Target: 1-phosphatidylinositol phosphodiesterase (PI-PLC X-box domain) from Bacillus thuringiensis.

Target sequence: NIPLARISIPGTHDSGTFKLQNPIKQVWGMTQEYDFRYQMDHGARIFDIRGRLTDDNTIVLHHGPLYLYVTLHEFINEAKQFLKDNPSETIIMSLKKEYEDMKGAEGSFSSTFEKNYFVDPIFLKTEGNIKLGDARGKIVLLKR

Starting antibody Fv, numbered sequentially along each chain: VH: QVQLQESGPGLVKPSQTLSLTCSFSGFSATQEVSQVGWIRQPSGKGLEWLAYIDYIDEKSYNPSLKSRLTISKDTSKNQVSLKITSVTAADTAVYFCARGSVHFLRYWGQGTLVTVSS VL: DIQMTQSTSSLSASVGDRVTITCRASQRIRDVLAWYQQKPGKAVKLLIYYASILRSGVPSRFSGSGSGTDYTLTISSLQQEDFATYFCQQGSRNGSTFGQGTKLEIK

Computed backbone of the complex, before any changes:
């Protein structure tokens, strides 16, 4: 069994009743909550990644309209370091577009991910039935 | 079309305050995940970052110059301004404003020359 | 406090040559690195971000590579319009630093 870790911000599930007092302090607290390596070291293997396409053609992590001050590049790099240290393990990345593309973005969220991120060999490229042996040391993408 | 245009005094005397303004067009200057920065280039030399201000008014300054720099934003005018106090000849440079959304600067102005001379 | 060093200040090359420009960071920067092109009288142009991702509209003869502290910009077959000064840049929330630039000149 592969445990699921949901990447979420304290209080964001109740955003209708929660007020952010200082966005920098909230982002700092969210960064501690999104310590991906800590979560991986403590057994998390499935990550709910929600992103937004910027006008720099990068994908940044979002929860609704809230930018989390973490990039997709940073998540992938942390996963790569974990898998380097733990080559028998697998990371499952459930990817979803969370918020509207930033004005000025070129292309789409999905085309940018394919062109600029999914080309990394850390991603398992096998389609169809995936065996655990093929997924060891890899990030397995679940598109949503 | 995104455009940035710097304006400044051209000539400033030593010990005075240099004031620069960056005006934007082509979309709102307060768009989320945006930052605007000032970069300068003395003649024949490399680029030196001065300051950034982001969409929530968080500011970052080059530490070697921080005591002399003030960056500010006027959202109603789509402008970002930089002040440099107590200027010397070492502050003579072309000054650029530039905009990006995360770590990098996709859009640059053409630059404005400021000369510090008696 | 991250310093970016471009050890070569100028480089001579001919149209059609393959050119490599290097950039070294004083510590690991996790590929948060960009390459820019500067020509006299023109706005600075972003070419490559995150070490290897080519900006839309930049010709495919440009490529970036590297990791950790050592990064390169490669132009596979120089064109006349590629003679310019090239800067690397490390970007972070604590500040941004540029290399001192490498001027690419006609041989």
């Amino acid at each position: 069994n592969i445990p699921l870790a949901r990447i979420s911000i304290p209080g964001t599930h109740d955003s209708g009743t929660f007020k952010l007092q200082n966005p920098i302090k909230q982002v700092w607290g969210m960064t501690q909550e999104y310590d991906f390596r800590y979560q991986m070291d403590h057994g998390a293997r499935i990550f709910d990644i929600r992103g937004r396409l910027t006008d720099d053609n990068t994908i940044v992590l979002h929860h609704g309209p809230l930018y989390l001050y973490v990039t997709l590049h940073e998540f992938i790099n942390e996963a790569k370091q974990f898998l380097k240290d733990n080559p028998s393990e697998t990371i499952i990345m459930s990817l979803k577009k969370e918020y509207e593309d930033m004005k000025g973005a070129e292309g789409s969220f999905s085309s940018t991910f394919e062109k600029n991120y999914f080309v990394d060999p850390i991603f398992l490229k096998t389609e169809g039935n995936i065996k655990l042996g093929d997924a060891r040391g890899k990030i397995v993408l679940l598109k949503r | 079309q995104v455009q940035l245009q710097e304006s400044g005094p051209g000539l400033v005397k030593p010990s005075q305050t240099l004031s620069l303004t960056c005006s934007f067009s082509g979309f709102s200057a307060t768009q989320e995940v945006s930052q605007v920065g000032w970069i300068r280039q003395p003649s024949g030399k490399g680029l030196e970052w001065l300051a950034y201000i982001d969409y929530i008014d968080e500011k970052s300054y080059n530490p070697s110059l921080k005591s002399r720099l003030t960056i500010s934003k006027d959202t109603s005018k789509n402008q970002v301004s930089l002040k440099i106090t107590s200027v010397t000849a070492a502050d003579t440079a072309v000054y650029f404003c530039a905009r990006g959304s995360v770590h990098f600067l996709r859009y640059w102005g053409q630059g404005t020359l400021v000369t510090v001379s008696s | 406090d991250i310093q970016m060093t471009q050890s070569t200040s100028s480089l001579s090359a001919s149209v059609g040559d393959r050119v490599t420009i290097t950039c070294r960071a004083s510590q690991r920067i996790r590929d948060v690195l960009a390459w820019y092109q500067q020509k006299p009288g023109k706005a600075v142009k972003l070419l490559i971000y995150y070490a290897s991702i080519l900006r839309s509209g930049v010709p495919s003869r440009f490529s970036g590579s590297g990791s950790g502290t050592d990064y390169t910009l490669t132009i596979s077959s120089l064109q006349q319009e590629d003679f310019a000064t090239y800067f690397c840049q490390q970007g972070s929330r604590n500040g941004s630093t540029f290399g001192q630039g490498t001027k690419l000149e006609i041989k």

All structures and binding effects were predicted from modelled interfaces, and none was measured.

## Candidate 1

Heavy-chain Q31N/E32P/Y55H was combined with light-chain R93Y. Heavy-chain Gln31 had rested on target Met102, Glu32 had salt-bridged target Arg52, and Tyr55 had grazed target Tyr67 and Tyr69. Light-chain Arg93 had hydrogen-bonded to the target Tyr69 backbone.

Predicted binding versus the parent, here the starting design: worse. Light-chain Tyr93 kept the backbone bond and reached target Glu74, but heavy-chain Asn31 and Pro32 made little contact. The lost salt bridge may have contributed.

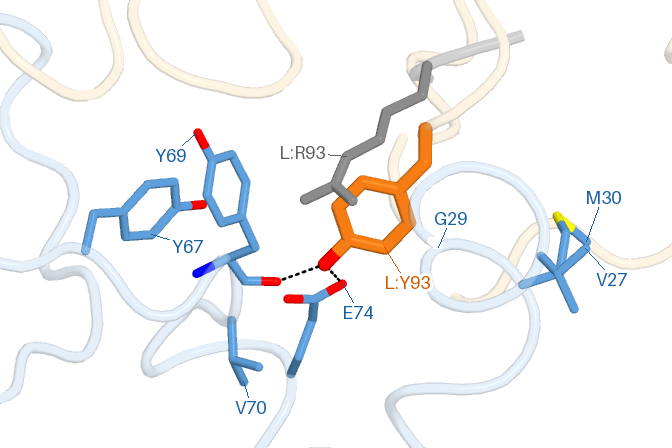
Light-chain R93Y, with the old side chain gray, the new one orange, and target residues including Gly29, Tyr69 and Glu74 blue. The close-ups each come from a single predicted structure, whose polar contacts are dashed; the text follows the consensus of the predictions, so the two can differ.

## Candidate 2

Heavy-chain V102P/R106G came with light-chain V32I. Heavy-chain Val102 had touched target Thr71, and Arg106 had engaged target Asp55 and Glu106. Light-chain Val32 had no steady partner.

With these mutations, affinity was expected to stay put, and the parent was kept. Heavy-chain Pro102 met target Trp28 and Thr71, while light-chain Arg55 paired with target Asp56, perhaps offsetting the removed arginine.

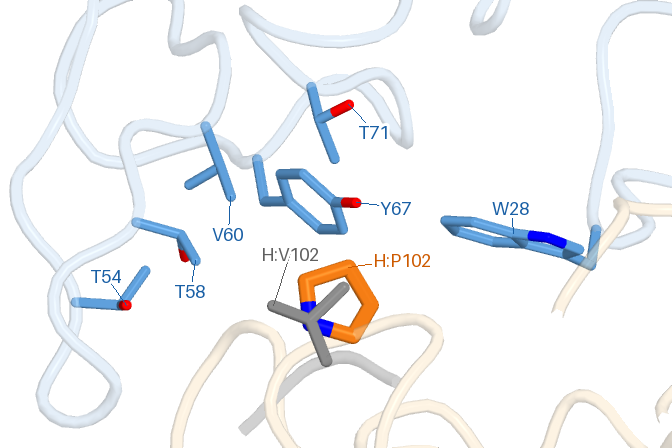
Heavy-chain V102P with target Trp28, Tyr67 and Thr71.

## Candidate 3

Heavy-chain S101Y replaced a CDR-H3 serine hydrogen-bonded to target Thr54, Asp55 and Asp56.

As a result, predicted affinity decreased. The binder could not be placed reliably. A bulky ring probably could not fit where the small hydroxyl had served this polar loop.

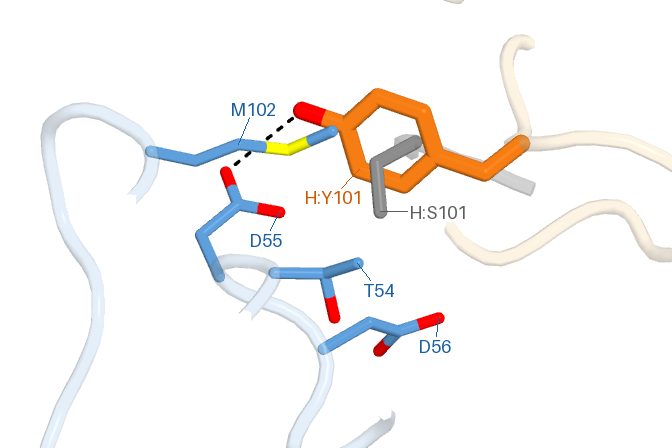
Heavy-chain S101Y with target Thr54, Asp55 and Asp56.

## Candidate 4

Heavy-chain Q31R accompanied light-chain D31Q/Y49H/R93I. Light-chain Tyr49 had bonded to the target backbone at Asp56 and Asn57, Arg93 had held target Tyr69, and Asp31 had brushed target His73. Heavy-chain Gln31 had touched target Met102.

With these in place, the modelled binder appeared to underperform the parent. Its position was uncertain, so disrupted bonds to the target backbone were only a possible cause.

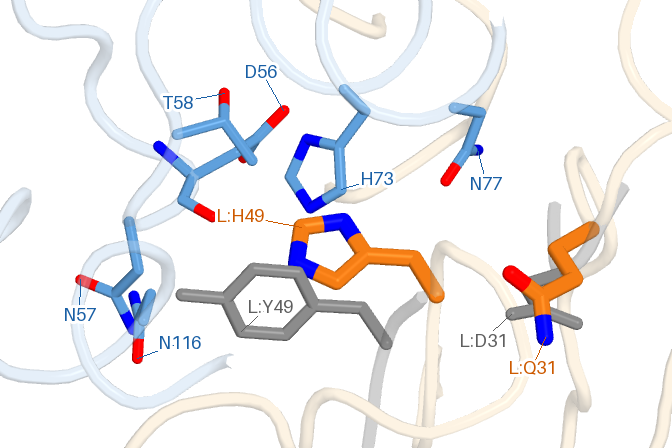
Light-chain D31Q/Y49H with target Asp56, Asn57 and His73.

## Candidate 5

Heavy-chain E32I/E58I/F104N joined light-chain I53T. Heavy-chain Glu32 had paired with target Arg52, while heavy-chain Glu58 and Phe104 had made little or no contact. Light-chain Ile53 had leaned on target Asn116.

Predicted binding versus the parent: far worse. No dependable complex emerged. Isoleucine cannot form the salt bridge, though the other mutations may also have mattered.

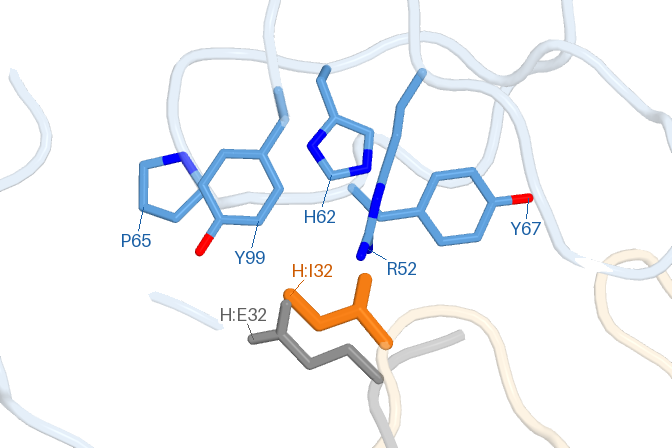
Heavy-chain E32I with target Arg52, His62 and Tyr67.

## Candidate 6

Light-chain R30Y/V32Y/Y50Q/R93Y spanned all three of that chain's CDRs. Arg30 had engaged target His73 and Glu78, Tyr50 had lain against target Thr58 and His73, and Arg93 had held target Tyr69. Light-chain Val32 had lacked a partner.

Given these mutations, affinity was predicted to increase, and this candidate became the parent. The pose shifted. Light-chain Tyr30 hydrogen-bonded to target Asp35 and Tyr32 to target Thr71 and Glu74, while Gln50 touched target His73 and Tyr93 met target Trp28 and Gly29. Tyrosine's broad ring and hydroxyl plausibly suited this partly acidic surface, but no single mutation could be credited.

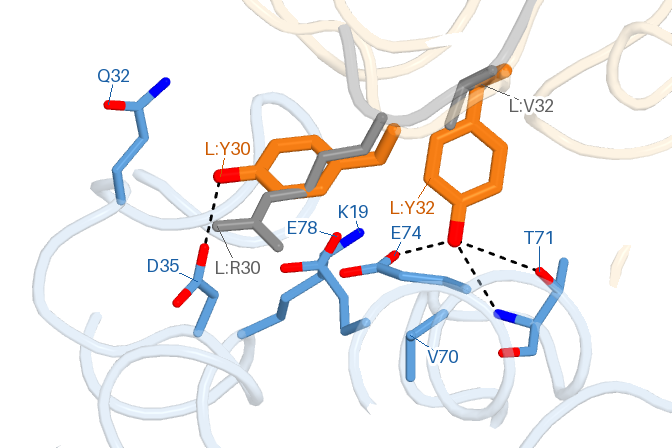
Light-chain R30Y/V32Y with target Asp35, Thr71, Glu74 and Glu78, the old binder overlaid on the new pose.

## Candidate 7

The mutations were heavy-chain E58K/G100K/R106H. Of the old residues, only Arg106 had steady contacts, including a salt bridge to target Asp55.

In consequence, computed affinity fell sharply. Heavy-chain Lys58 reached target Tyr69 and His106 bonded to target Asp56, but the pose moved and heavy-chain His103 lost its bond to target Tyr67. Heavy-chain Lys100 found no partner and, in replacing a glycine, may have distorted CDR-H3.

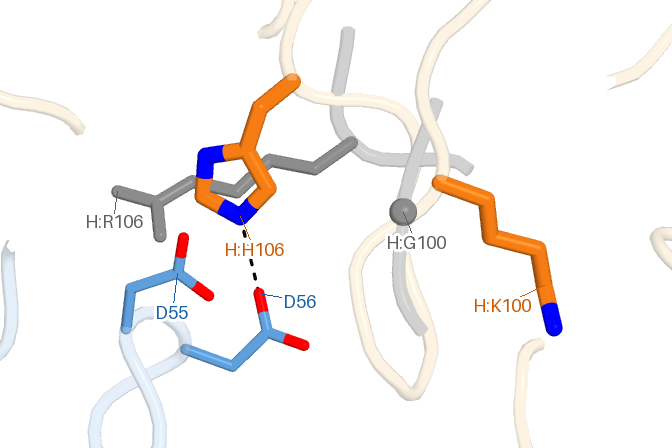
Heavy-chain G100K/R106H with target Asp55 and Asp56.

## Candidate 8

Heavy-chain Q31N alone shortened a CDR-H1 glutamine that had no steady contact in the current parent.

With it in place, the binder was predicted to outbind the parent slightly, and the mutation was carried forward. Asn31 bonded through its backbone to target Arg52 and also hydrogen-bonded to target Tyr99. These gains perhaps just outweighed a lost salt bridge between heavy-chain Arg99 and target Asp55.

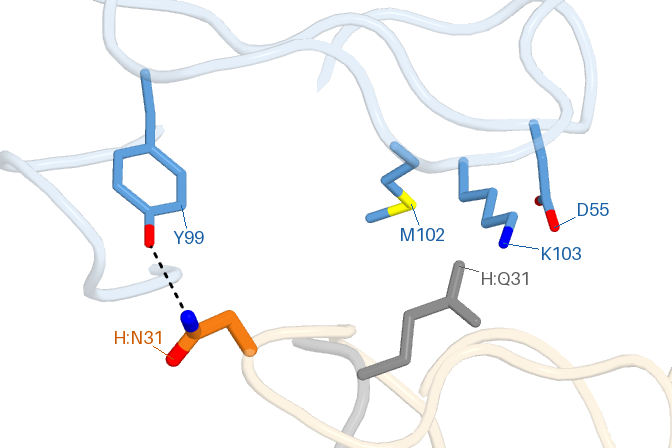
Heavy-chain Q31N with target Tyr99, Met102 and Lys103.

## Candidate 9

Heavy-chain Y55H/H103Q/R106F came with the light-chain reversion Y30R. Heavy-chain Tyr55 and His103 had bonded to target Tyr67, and Arg106 to target Asp55. Light-chain Tyr30 had covered target Asp35, Glu74 and Glu78.

Predicted binding versus the parent: far worse. Light-chain Arg30 salt-bridged those same acids, and heavy-chain Phe106 touched target Asp56. However, the pose shifted and CDR-H3 largely released target Tyr67 and Tyr69, a loss the new charge pairs apparently could not repay.

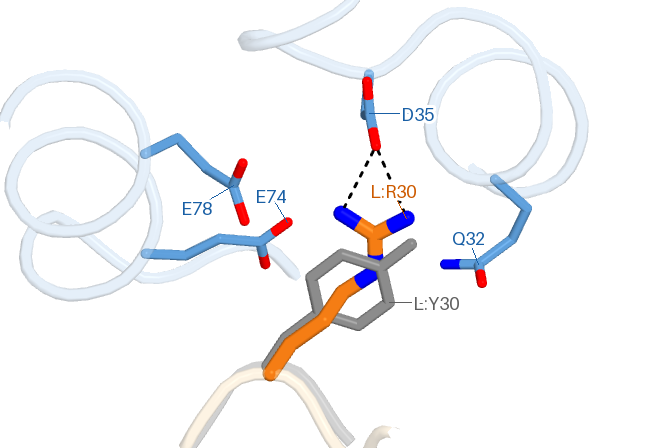
Light-chain Y30R with target Asp35, Glu74 and Glu78.

## Candidate 10

Heavy-chain Y55H/V102P/R106F joined light-chain Q50Y. Heavy-chain Tyr55 had bonded to the target Tyr67 backbone, Val102 had rested on target Tyr67 and Tyr69, and Arg106 had paired with target Asp55. Light-chain Gln50 had touched target His73.

For this combination, affinity was expected to drop steeply. No reliable placement showed why. One possibility was that phenylalanine offered the target's aspartates no polar partner.

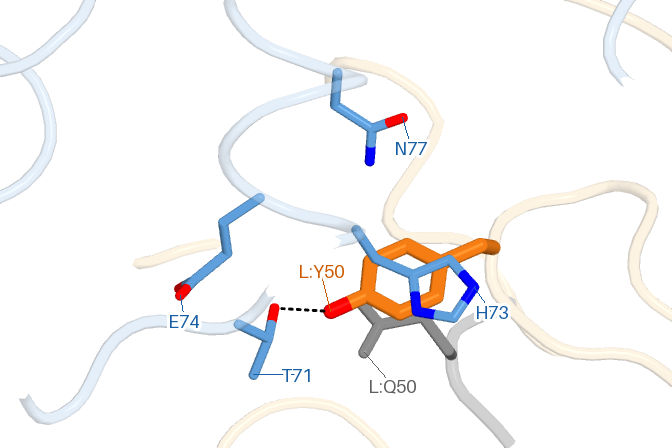
Light-chain Q50Y with target Thr71, His73 and Glu74.

## Candidate 11

Light-chain Y49Q replaced a framework tyrosine that lay against target Asp56 and bonded to its backbone.

As a result, predicted affinity decreased. Gln49 kept the hydrogen bond but lost the packing, and the pose shifted. The ring itself therefore seemed to help seat the binder.

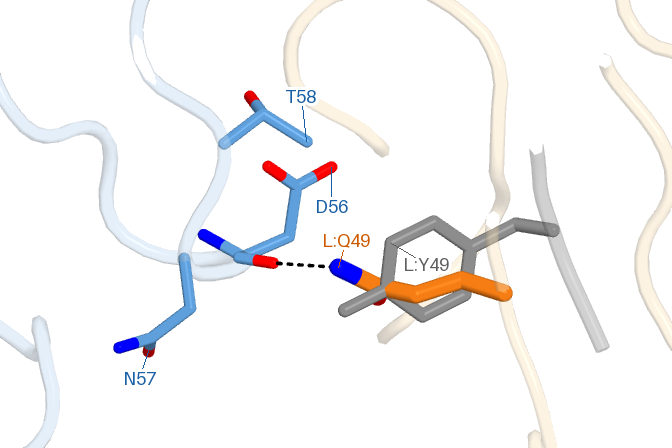
Light-chain Y49Q with target Asp56, Asn57 and Thr58.

## Candidate 12

Heavy-chain V102P/R106H accompanied light-chain D31G. Heavy-chain Val102 had contacted target Tyr67 and Tyr69, and Arg106 target Asp55 and Asp56. Light-chain Asp31 had bonded to target His73 and Asn77.

With these in place, the modelled binder appeared to outbind the parent and replaced it. Heavy-chain Pro102 stayed against the target tyrosines and His106 bonded to target Asp56. Light-chain Gly31 made no steady contact, but light-chain Ile53 reached target His73 and heavy-chain Glu58 bonded to target Asn22. Proline may have steadied CDR-H3 in this setting, although earlier combinations containing it had brought no gain.

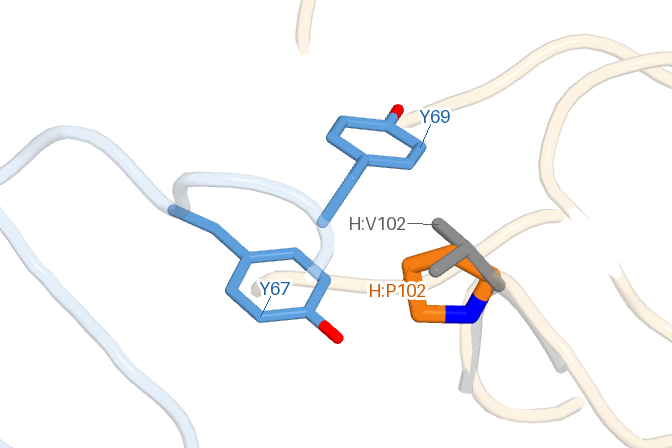
Heavy-chain V102P with target Tyr67 and Tyr69.

## Candidate 13

Heavy-chain Y55M changed a CDR-H2 tyrosine that by now only skimmed target Pro65, Leu66 and Tyr67.

Predicted binding versus the parent: worse. Met55 found no stable partner, and contacts elsewhere lapsed, including the hydrogen bond from heavy-chain Glu58 to target Asn22. The tyrosine may have supported the surrounding loops despite making little contact itself.

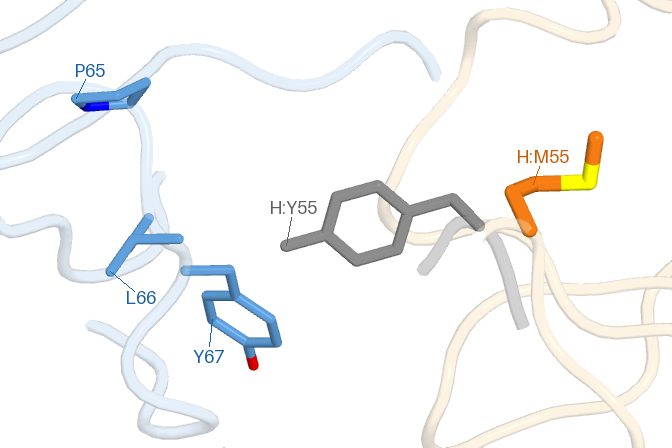
Heavy-chain Y55M with target Pro65, Leu66 and Tyr67.

## Candidate 14

Heavy-chain S34I/E58K came with light-chain N94Y. Heavy-chain Ser34 had no steady partner, while Glu58 had bonded to target Asn22 and salt-bridged target Lys25. Light-chain Asn94 had touched target Trp28.

With these mutations, affinity was expected to hold, and the parent stayed. Light-chain Tyr94 bonded to target Tyr69, heavy-chain Lys58 met target Gln21, and heavy-chain Ile34 grazed target Met102. The new contacts probably balanced those surrendered.

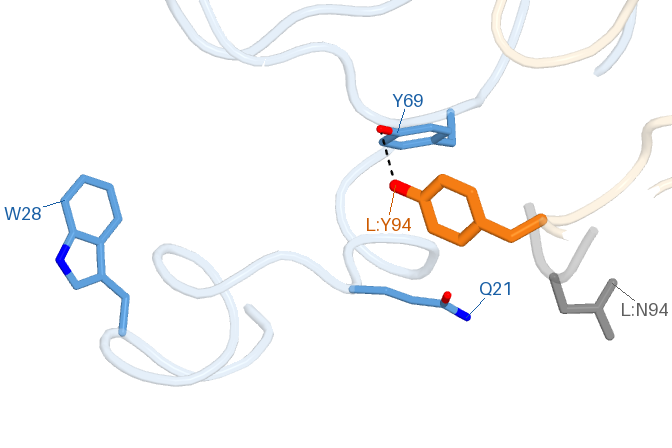
Light-chain N94Y with target Gln21, Trp28 and Tyr69.

## Candidate 15

The mutations were light-chain R28D/Q50I/S92V. Arg28 had salt-bridged target Asp35 and Glu78, Gln50 had bonded to target Thr71, and Ser92 had brushed target Trp28.

In consequence, computed affinity fell sharply, and the complex could not be modelled with confidence. An aspartate facing the target's acids may have been repelled, and isoleucine could not supply glutamine's side-chain hydrogen bonding.

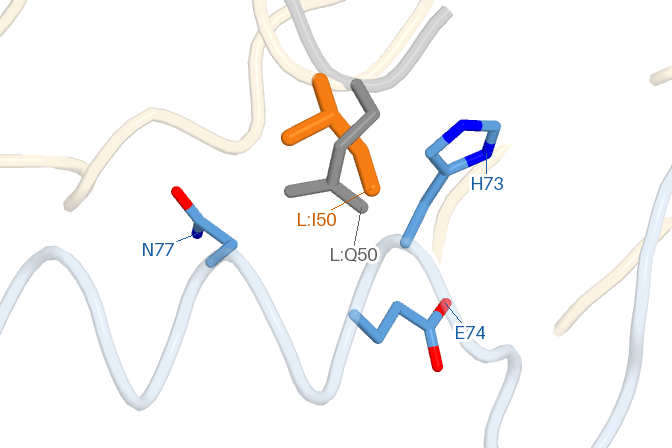
Light-chain Q50I with target His73, Glu74 and Asn77, the old binder overlaid on the new pose.

## Candidate 16

Heavy-chain H106G removed the CDR-H3 histidine that hydrogen-bonded to target Asp56.

With glycine in place, the binder was predicted to underperform the parent. Gly106 had no steady contact, and heavy-chain Glu32 lost its salt bridge to target Arg52 and sat near the like-charged target Asp55. Histidine probably helped anchor this pose, whereas glycine had been tolerated among other mutations in the starting one.

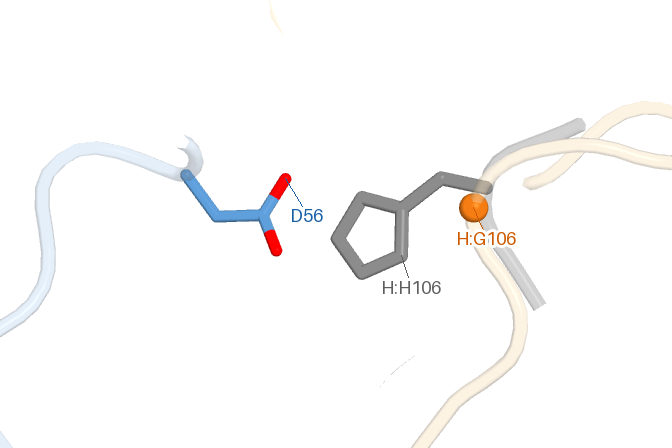
Heavy-chain H106G with target Asp56.

## Overall design and preferences

Candidate 12 was best overall, carrying heavy-chain Q31N/V102P/R106H and light-chain R30Y/D31G/V32Y/Y50Q/R93Y. It was predicted to bind far better than the start, with moderate confidence in its interface.

Final sequence: VH: QVQLQESGPGLVKPSQTLSLTCSFSGFSATNEVSQVGWIRQPSGKGLEWLAYIDYIDEKSYNPSLKSRLTISKDTSKNQVSLKITSVTAADTAVYFCARGSPHFLHYWGQGTLVTVSS VL: DIQMTQSTSSLSASVGDRVTITCRASQRIYGYLAWYQQKPGKAVKLLIYQASILRSGVPSRFSGSGSGTDYTLTISSLQQEDFATYFCQQGSYNGSTFGQGTKLEIK

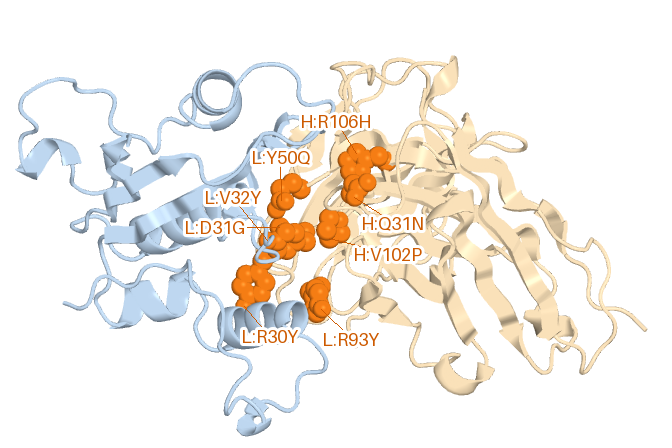
The whole final complex, with the target pale blue, the binder pale orange and side chains that differ from the start as orange spheres.

On the light chain, the predictions favored tyrosines at 30 and 32 against the target patch of Asp35, Thr71, Glu74 and Glu78, flanked by a positive Arg28 and a polar Gln50. They also favored light-chain Tyr93 among target Ile24, Lys25, Trp28 and Tyr69, and the light-chain Tyr49 ring against target Asp56.

On the heavy chain, they favored Pro102 and His103 against target Tyr67 and Tyr69, an acid at 32 for target Arg52, and a hydrogen-bonding residue at 106 for target Asp56. Heavy-chain Glu58 paired with target Lys25 but was replaceable in one combination. Single mutations supported light-chain Tyr49 and heavy-chain Tyr55, Ser101, His106 and, slightly, Asn31. The other preferences rested on grouped mutations and modelled contacts.

The predictions argued against bulk at heavy-chain 101 and against giving up the tyrosines at light-chain 49 or heavy-chain 55. Less directly, they disfavored nonpolar residues at heavy-chain 32, phenylalanine at heavy-chain 106, an acid at light-chain 28, and gaining salt bridges at the expense of packing against target Tyr67 and Tyr69.